Antibody substitutions against truncated hemoglobin GlbO

The target is the bacterial group 2 truncated hemoglobin GlbO.

Target sequence: MGEDGPVGTPETFYDAVGGEETFRRIVGRFYEEVAKDEMLRALYPEEDLGPAEDRLRLFLMQYWGGPHTYSEQRGHPRLRMRHAPFVIGPLQRDAWLRCMRIAVDEAGIAEPYRTQLWEYLEMAANSMLNSFV

Starting antibody Fv, numbered sequentially along each chain: VH: EVQLVQSGAEVKKPGESLKISCKGSGYTSPPNLIGWVRQMPGKGLEWMGIIFIPYSETRYSPSFQGQVTISADKSITTAYLQWSSLKASDTAMYYCARNGLRKLSGSGYWGQGTLVTVSS VL: DIVMTQTPLSSPVTLGQPASISCRSSQSLLTDLGDNYLSWLQQRPGQPPRLLIYKGSNRYSGVPDRFSGSGAGTDFTLKISRVEAEDVGVYYCMQQYINPYTFGGGTKVEIK

All structures and binding outcomes here are predicted, and none is measured.

Problem: What follows from changing L to R at heavy position 104, in CDR-H3?

Solution: Predicted affinity falls sharply. Heavy L104 rests against target E122 and M123, whereas the mutant cannot be placed reliably on the target. Arginine might seem a natural partner for the glutamate, but a long, charged side chain may be hard to accommodate at this point in the loop. The starting design remains the running best.

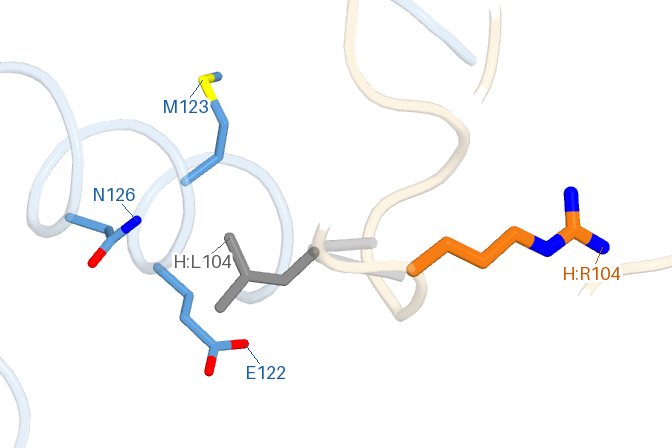
L to R at heavy position 104, overlaid on the earlier design's pose, with the old side chain gray, the new one orange and target E122, M123 and N126 blue. Throughout, dashed lines are the polar contacts of just the one model drawn; the text follows the consensus of the predictions, so the two can differ.

Problem: How does N to I at heavy position 99, in CDR-H3, compare with the running best?

Solution: The mutant ranks better. Heavy N99 only grazes target M123, and isoleucine makes similarly faint contact with target M123 and S127. So small a change in contacts explains little, though a nonpolar side chain plausibly suits the neighboring methionine better than an amide does. Heavy I99 is carried forward.

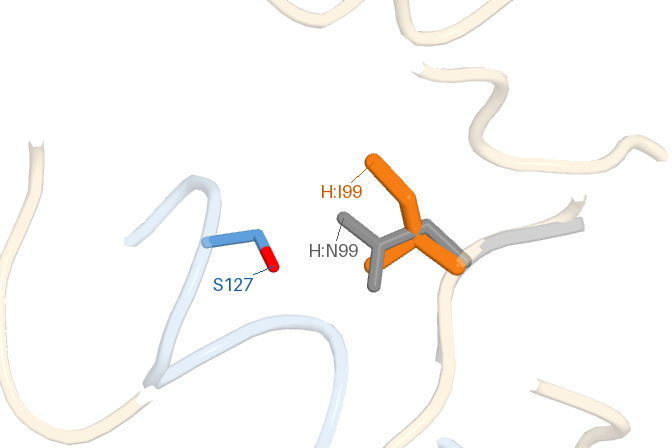
N to I at heavy position 99, shown with target S127.

Problem: What is the predicted effect of D to F at light position 32, in CDR-L1?

Solution: It is strongly negative. Light D32 forms a salt bridge with target R98 and lies against target D94, to which its backbone makes a hydrogen bond. Phenylalanine removes the close approach of like charges between the aspartates, but it also gives up the salt bridge and adds a bulky ring at a charged patch. Those costs probably dominate, although the mutant yields no dependable model of the complex. Light D32 stays.

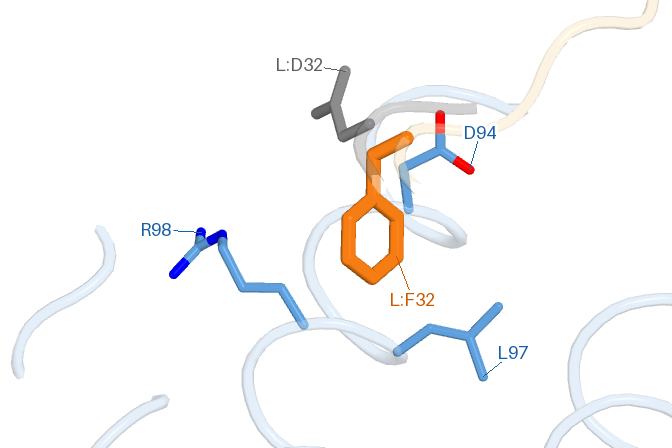
D to F at light position 32, shown with target D94, L97 and R98.

Problem: Where does Y to T at light position 101, in CDR-L3, rank?

Solution: It ranks far worse than the running best. Light Y101 makes hydrogen bonds to target N126 and S127, and with threonine the binding arrangement becomes uncertain. Threonine also carries a hydroxyl, but it is probably too short to reach the target or fill the space left by the ring. The substitution is dropped.

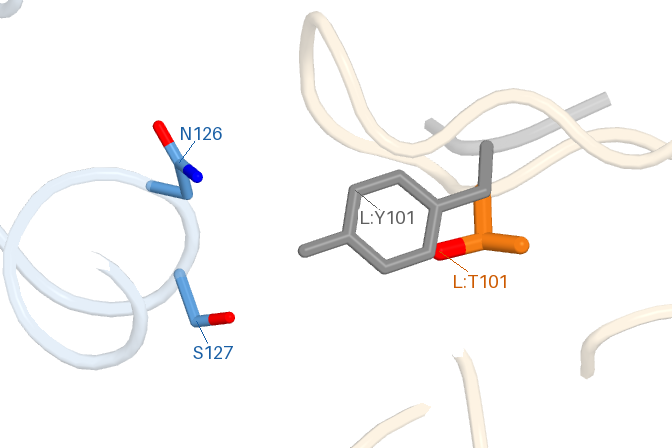
Y to T at light position 101, shown with target N126 and S127.

Problem: How does predicted binding respond to L to F at light position 33, in CDR-L1?

Solution: Predicted binding is greatly reduced. Light L33 nestles against target L97, R98 and W118. Phenylalanine is also hydrophobic, but its broad, rigid ring may not fit among these helical residues. The prediction does not settle on a trustworthy complex, so crowding is only an inference. The running best keeps leucine.

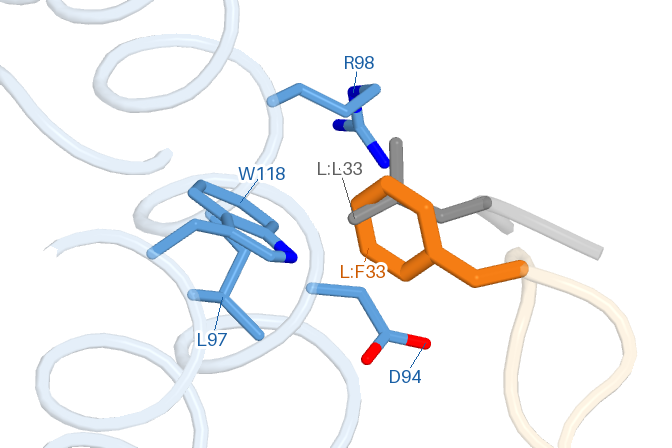
L to F at light position 33, shown with target D94, L97, R98 and W118.

Problem: What does L to F do at heavy position 33, in CDR-H1?

Solution: Predicted affinity rises. Heavy L33 touches target M123 and M128, while phenylalanine lies across target Y120, M123 and A124. This largely nonpolar helix face appears to have room for a ring, which can cover more of it. Elsewhere, heavy L101 gains contact with target M123, and light Y101 loses its hydrogen bond to target S127. Heavy F33 joins heavy I99 in the running best.

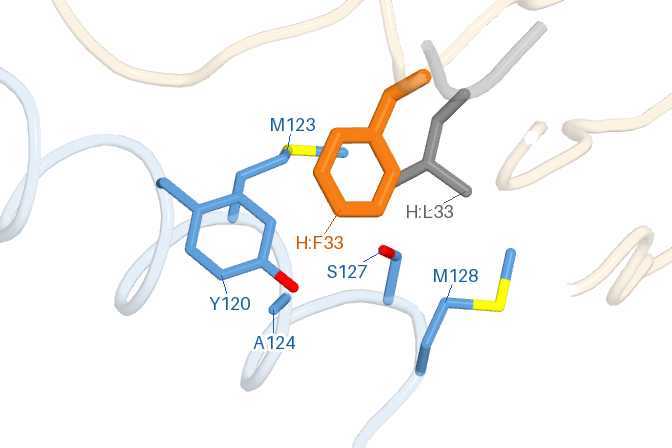
L to F at heavy position 33, shown with target Y120, M123, A124, S127 and M128.

Problem: How does L to I at light position 33, in CDR-L1, fare?

Solution: This substitution is predicted to weaken binding. In the running best, light L33 contacts target D94, L97, R98 and W118. Isoleucine retains target L97 and R98 but loses the others, and a new contact between heavy L104 and target T115 apparently does not compensate. Isoleucine has the same size as leucine but branches closer to the backbone. Together with the phenylalanine mutant at this position, this suggests that the site selects for shape as well as hydrophobicity. Light L33 is retained.

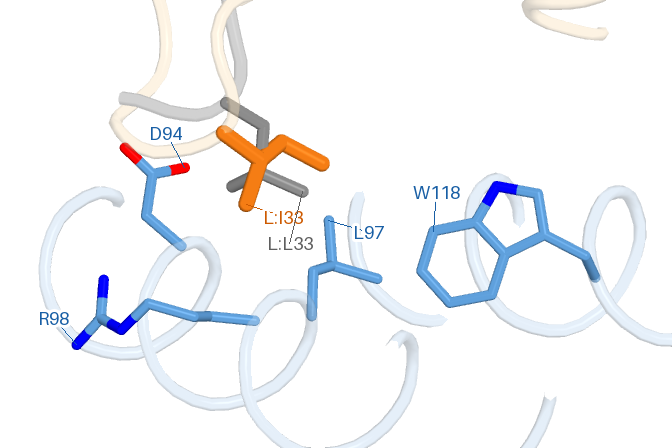
L to I at light position 33, shown with target D94, L97, R98 and W118.

Problem: What happens with L to H at heavy position 101, in CDR-H3?

Solution: Predicted affinity falls steeply. Heavy L101 sits against target E122, M123 and N126, and no reliable placement emerges for the histidine mutant. A flat, polar ring is probably a poor replacement for an aliphatic side chain beside methionine, since burying its nitrogens without hydrogen-bond partners is costly. The running best is unchanged.

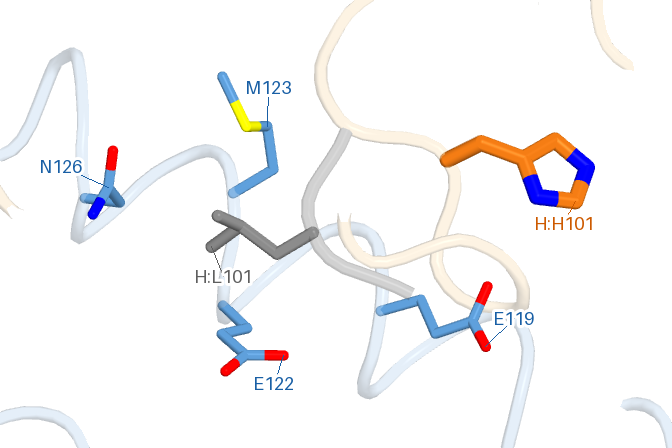
L to H at heavy position 101, overlaid on the earlier design's pose, with target E119, E122, M123 and N126.

Problem: What does Y to F at light position 101, in CDR-L3, do to predicted binding?

Solution: Predicted binding is essentially unchanged. Light Y101 touches target M123 and hydrogen-bonds to target N126. Phenylalanine cannot make that bond, but it rests against target M123, N126 and S127. Set beside the threonine mutant, this suggests that the ring matters more than the hydroxyl.

Other contacts shift too and may offset one another. Heavy Y55 gains hydrogen bonds to the backbone of target F59 and Y63, and heavy E57 gains a salt bridge with target R74. Meanwhile, heavy L101 loses contact with target N126, light L33 loses target D94, and light N99 no longer bonds to the backbone of target S127. The running best keeps tyrosine.

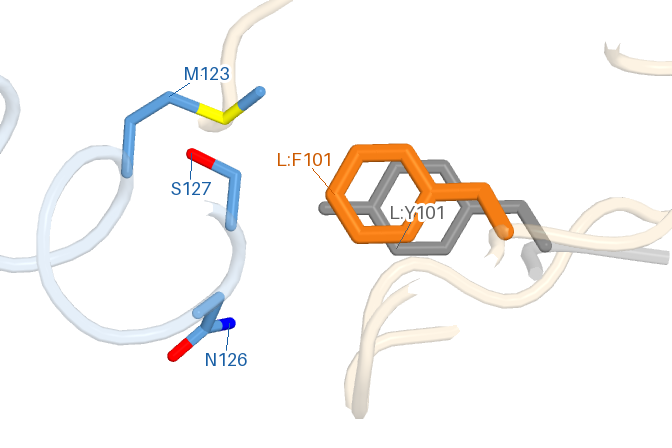
Y to F at light position 101, shown with target M123, N126 and S127.

Problem: How does R to G at heavy position 102, in CDR-H3, affect the design?

Solution: The predicted effect is positive. Heavy R102 contacts target W118 and E119 and forms a salt bridge with target E122, but it also lies near the positive charge of target R101. Glycine merely brushes target E119. However, the backbone of heavy K103 now hydrogen-bonds to target E119, and heavy L104 reaches target T115. Relief of charge repulsion and a more flexible backbone may let the loop settle against the helix, outweighing the lost salt bridge. Heavy G102 is carried forward.

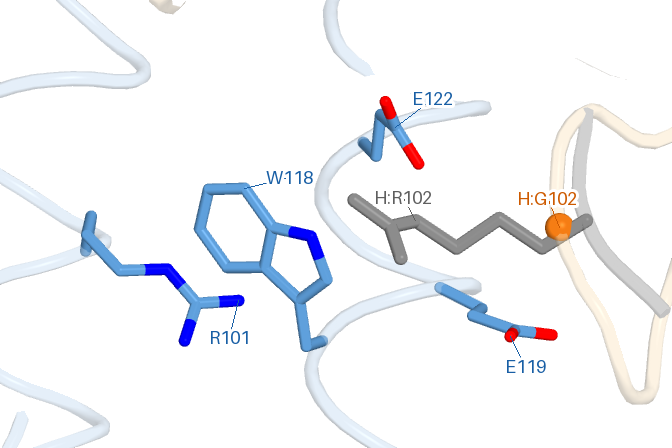
R to G at heavy position 102, shown with target R101, W118, E119 and E122.

Problem: Where does I to V at heavy position 99, in CDR-H3, rank?

Solution: It ranks about level with the running best. Both side chains touch target M123, so the extra carbon of isoleucine seems to add little. This fits the idea that nonpolar character is what counts here. Heavy I99 stays in place.

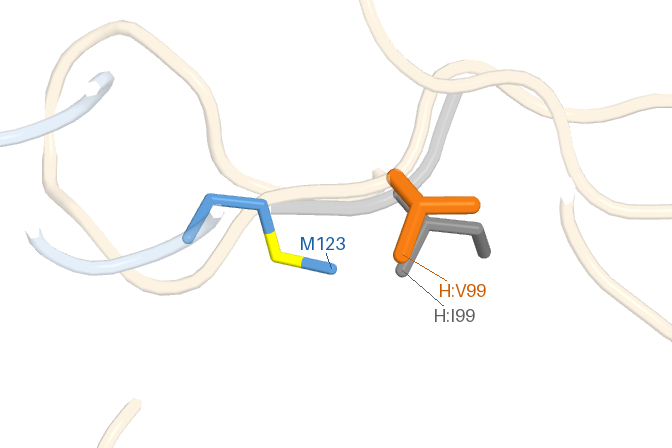
I to V at heavy position 99, shown with target M123.

Problem: What follows from Y to G at light position 37, in CDR-L1?

Solution: Predicted binding is reduced. Light Y37 lies against target R93 and E122 and hydrogen-bonds to the glutamate, while glycine makes no consistent contact. Hydrogen bonds appear from the backbone of light Y97 to target N126 and from light Y101 to target S127, but they seem insufficient to replace the ring and its hydroxyl. Light Y37 is kept.

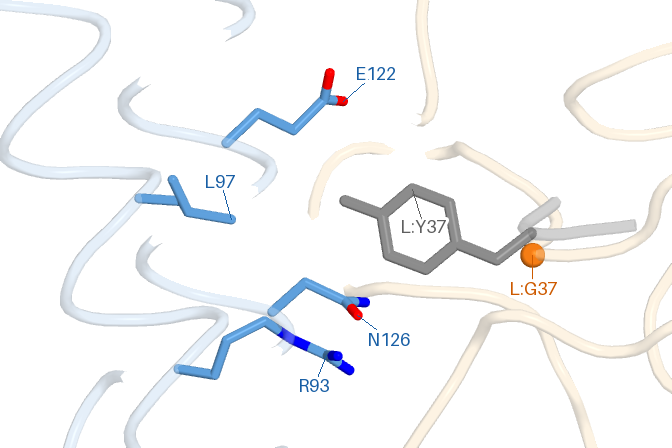
Y to G at light position 37, shown with target R93, L97, E122 and N126.

Problem: What is the predicted effect of L to N at heavy position 104, in CDR-H3?

Solution: It is roughly neutral. Heavy L104 now rests on target T115, Q116 and E119, with a hydrogen bond from its backbone to that glutamate. Asparagine only skims target T115 and E119, so the contacts do not explain the even ranking. Leucine appears dispensable here, and the earlier arginine result may reflect length or charge, though that mutant has a different surrounding loop sequence. The substitution is not carried forward.

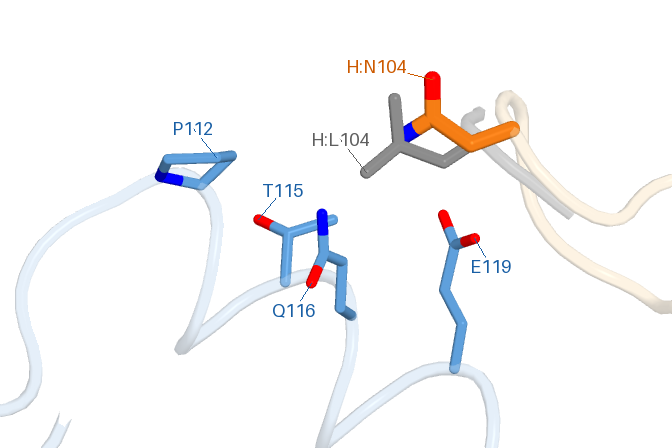
L to N at heavy position 104, shown with target P112, T115, Q116 and E119.

Problem: How does N to D at heavy position 32, in CDR-H1, compare with the running best?

Solution: Predicted affinity holds about steady. Heavy N32 hydrogen-bonds to target Y63, and aspartate preserves that bond while also resting against the tyrosine. The side chains are alike in size and both can accept a hydrogen bond, which may be all this position needs. Heavy N32 remains.

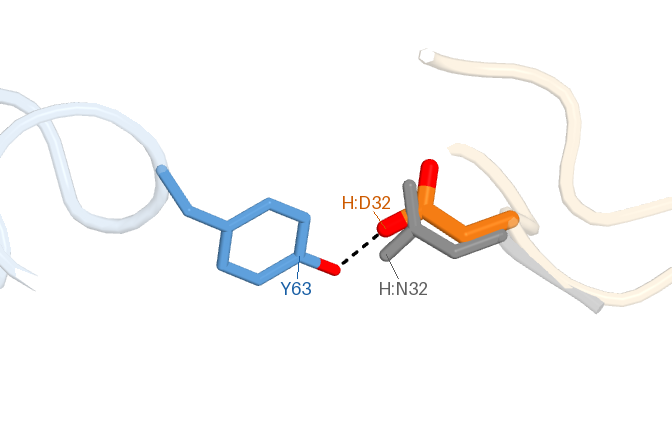
N to D at heavy position 32, shown with target Y63.

The best design overall carries N to I at heavy position 99, L to F at heavy position 33 and R to G at heavy position 102. It ranks far better than the start, and its interface is predicted with confidence.

Final design: VH: EVQLVQSGAEVKKPGESLKISCKGSGYTSPPNFIGWVRQMPGKGLEWMGIIFIPYSETRYSPSFQGQVTISADKSITTAYLQWSSLKASDTAMYYCARIGLGKLSGSGYWGQGTLVTVSS VL: DIVMTQTPLSSPVTLGQPASISCRSSQSLLTDLGDNYLSWLQQRPGQPPRLLIYKGSNRYSGVPDRFSGSGAGTDFTLKISRVEAEDVGVYYCMQQYINPYTFGGGTKVEIK

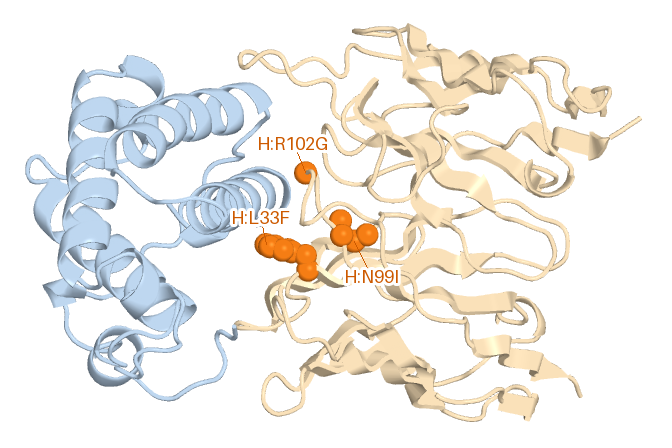
The whole final complex, with the target pale blue, the binder pale orange and the side chains that differ from the start as orange spheres.

Against GlbO, the predictions favor nonpolar heavy-chain residues around target M123: phenylalanine at heavy position 33, isoleucine or valine at heavy position 99, and leucine rather than histidine at heavy position 101. They prefer glycine to arginine at heavy position 102, with the adjacent backbone bonding to target E119. Heavy position 104 accepts leucine or asparagine, and heavy position 32 accepts asparagine or aspartate as a partner for target Y63.

On the light chain, the predictions favor aspartate at position 32 opposite target R98, leucine at position 33 against target L97 and W118, tyrosine at position 37 beside target E122, and tyrosine or phenylalanine at position 101 near target N126. They argue against phenylalanine at light positions 32 and 33, isoleucine at light position 33, removing the ring at light position 37 or 101, and arginine at heavy position 104.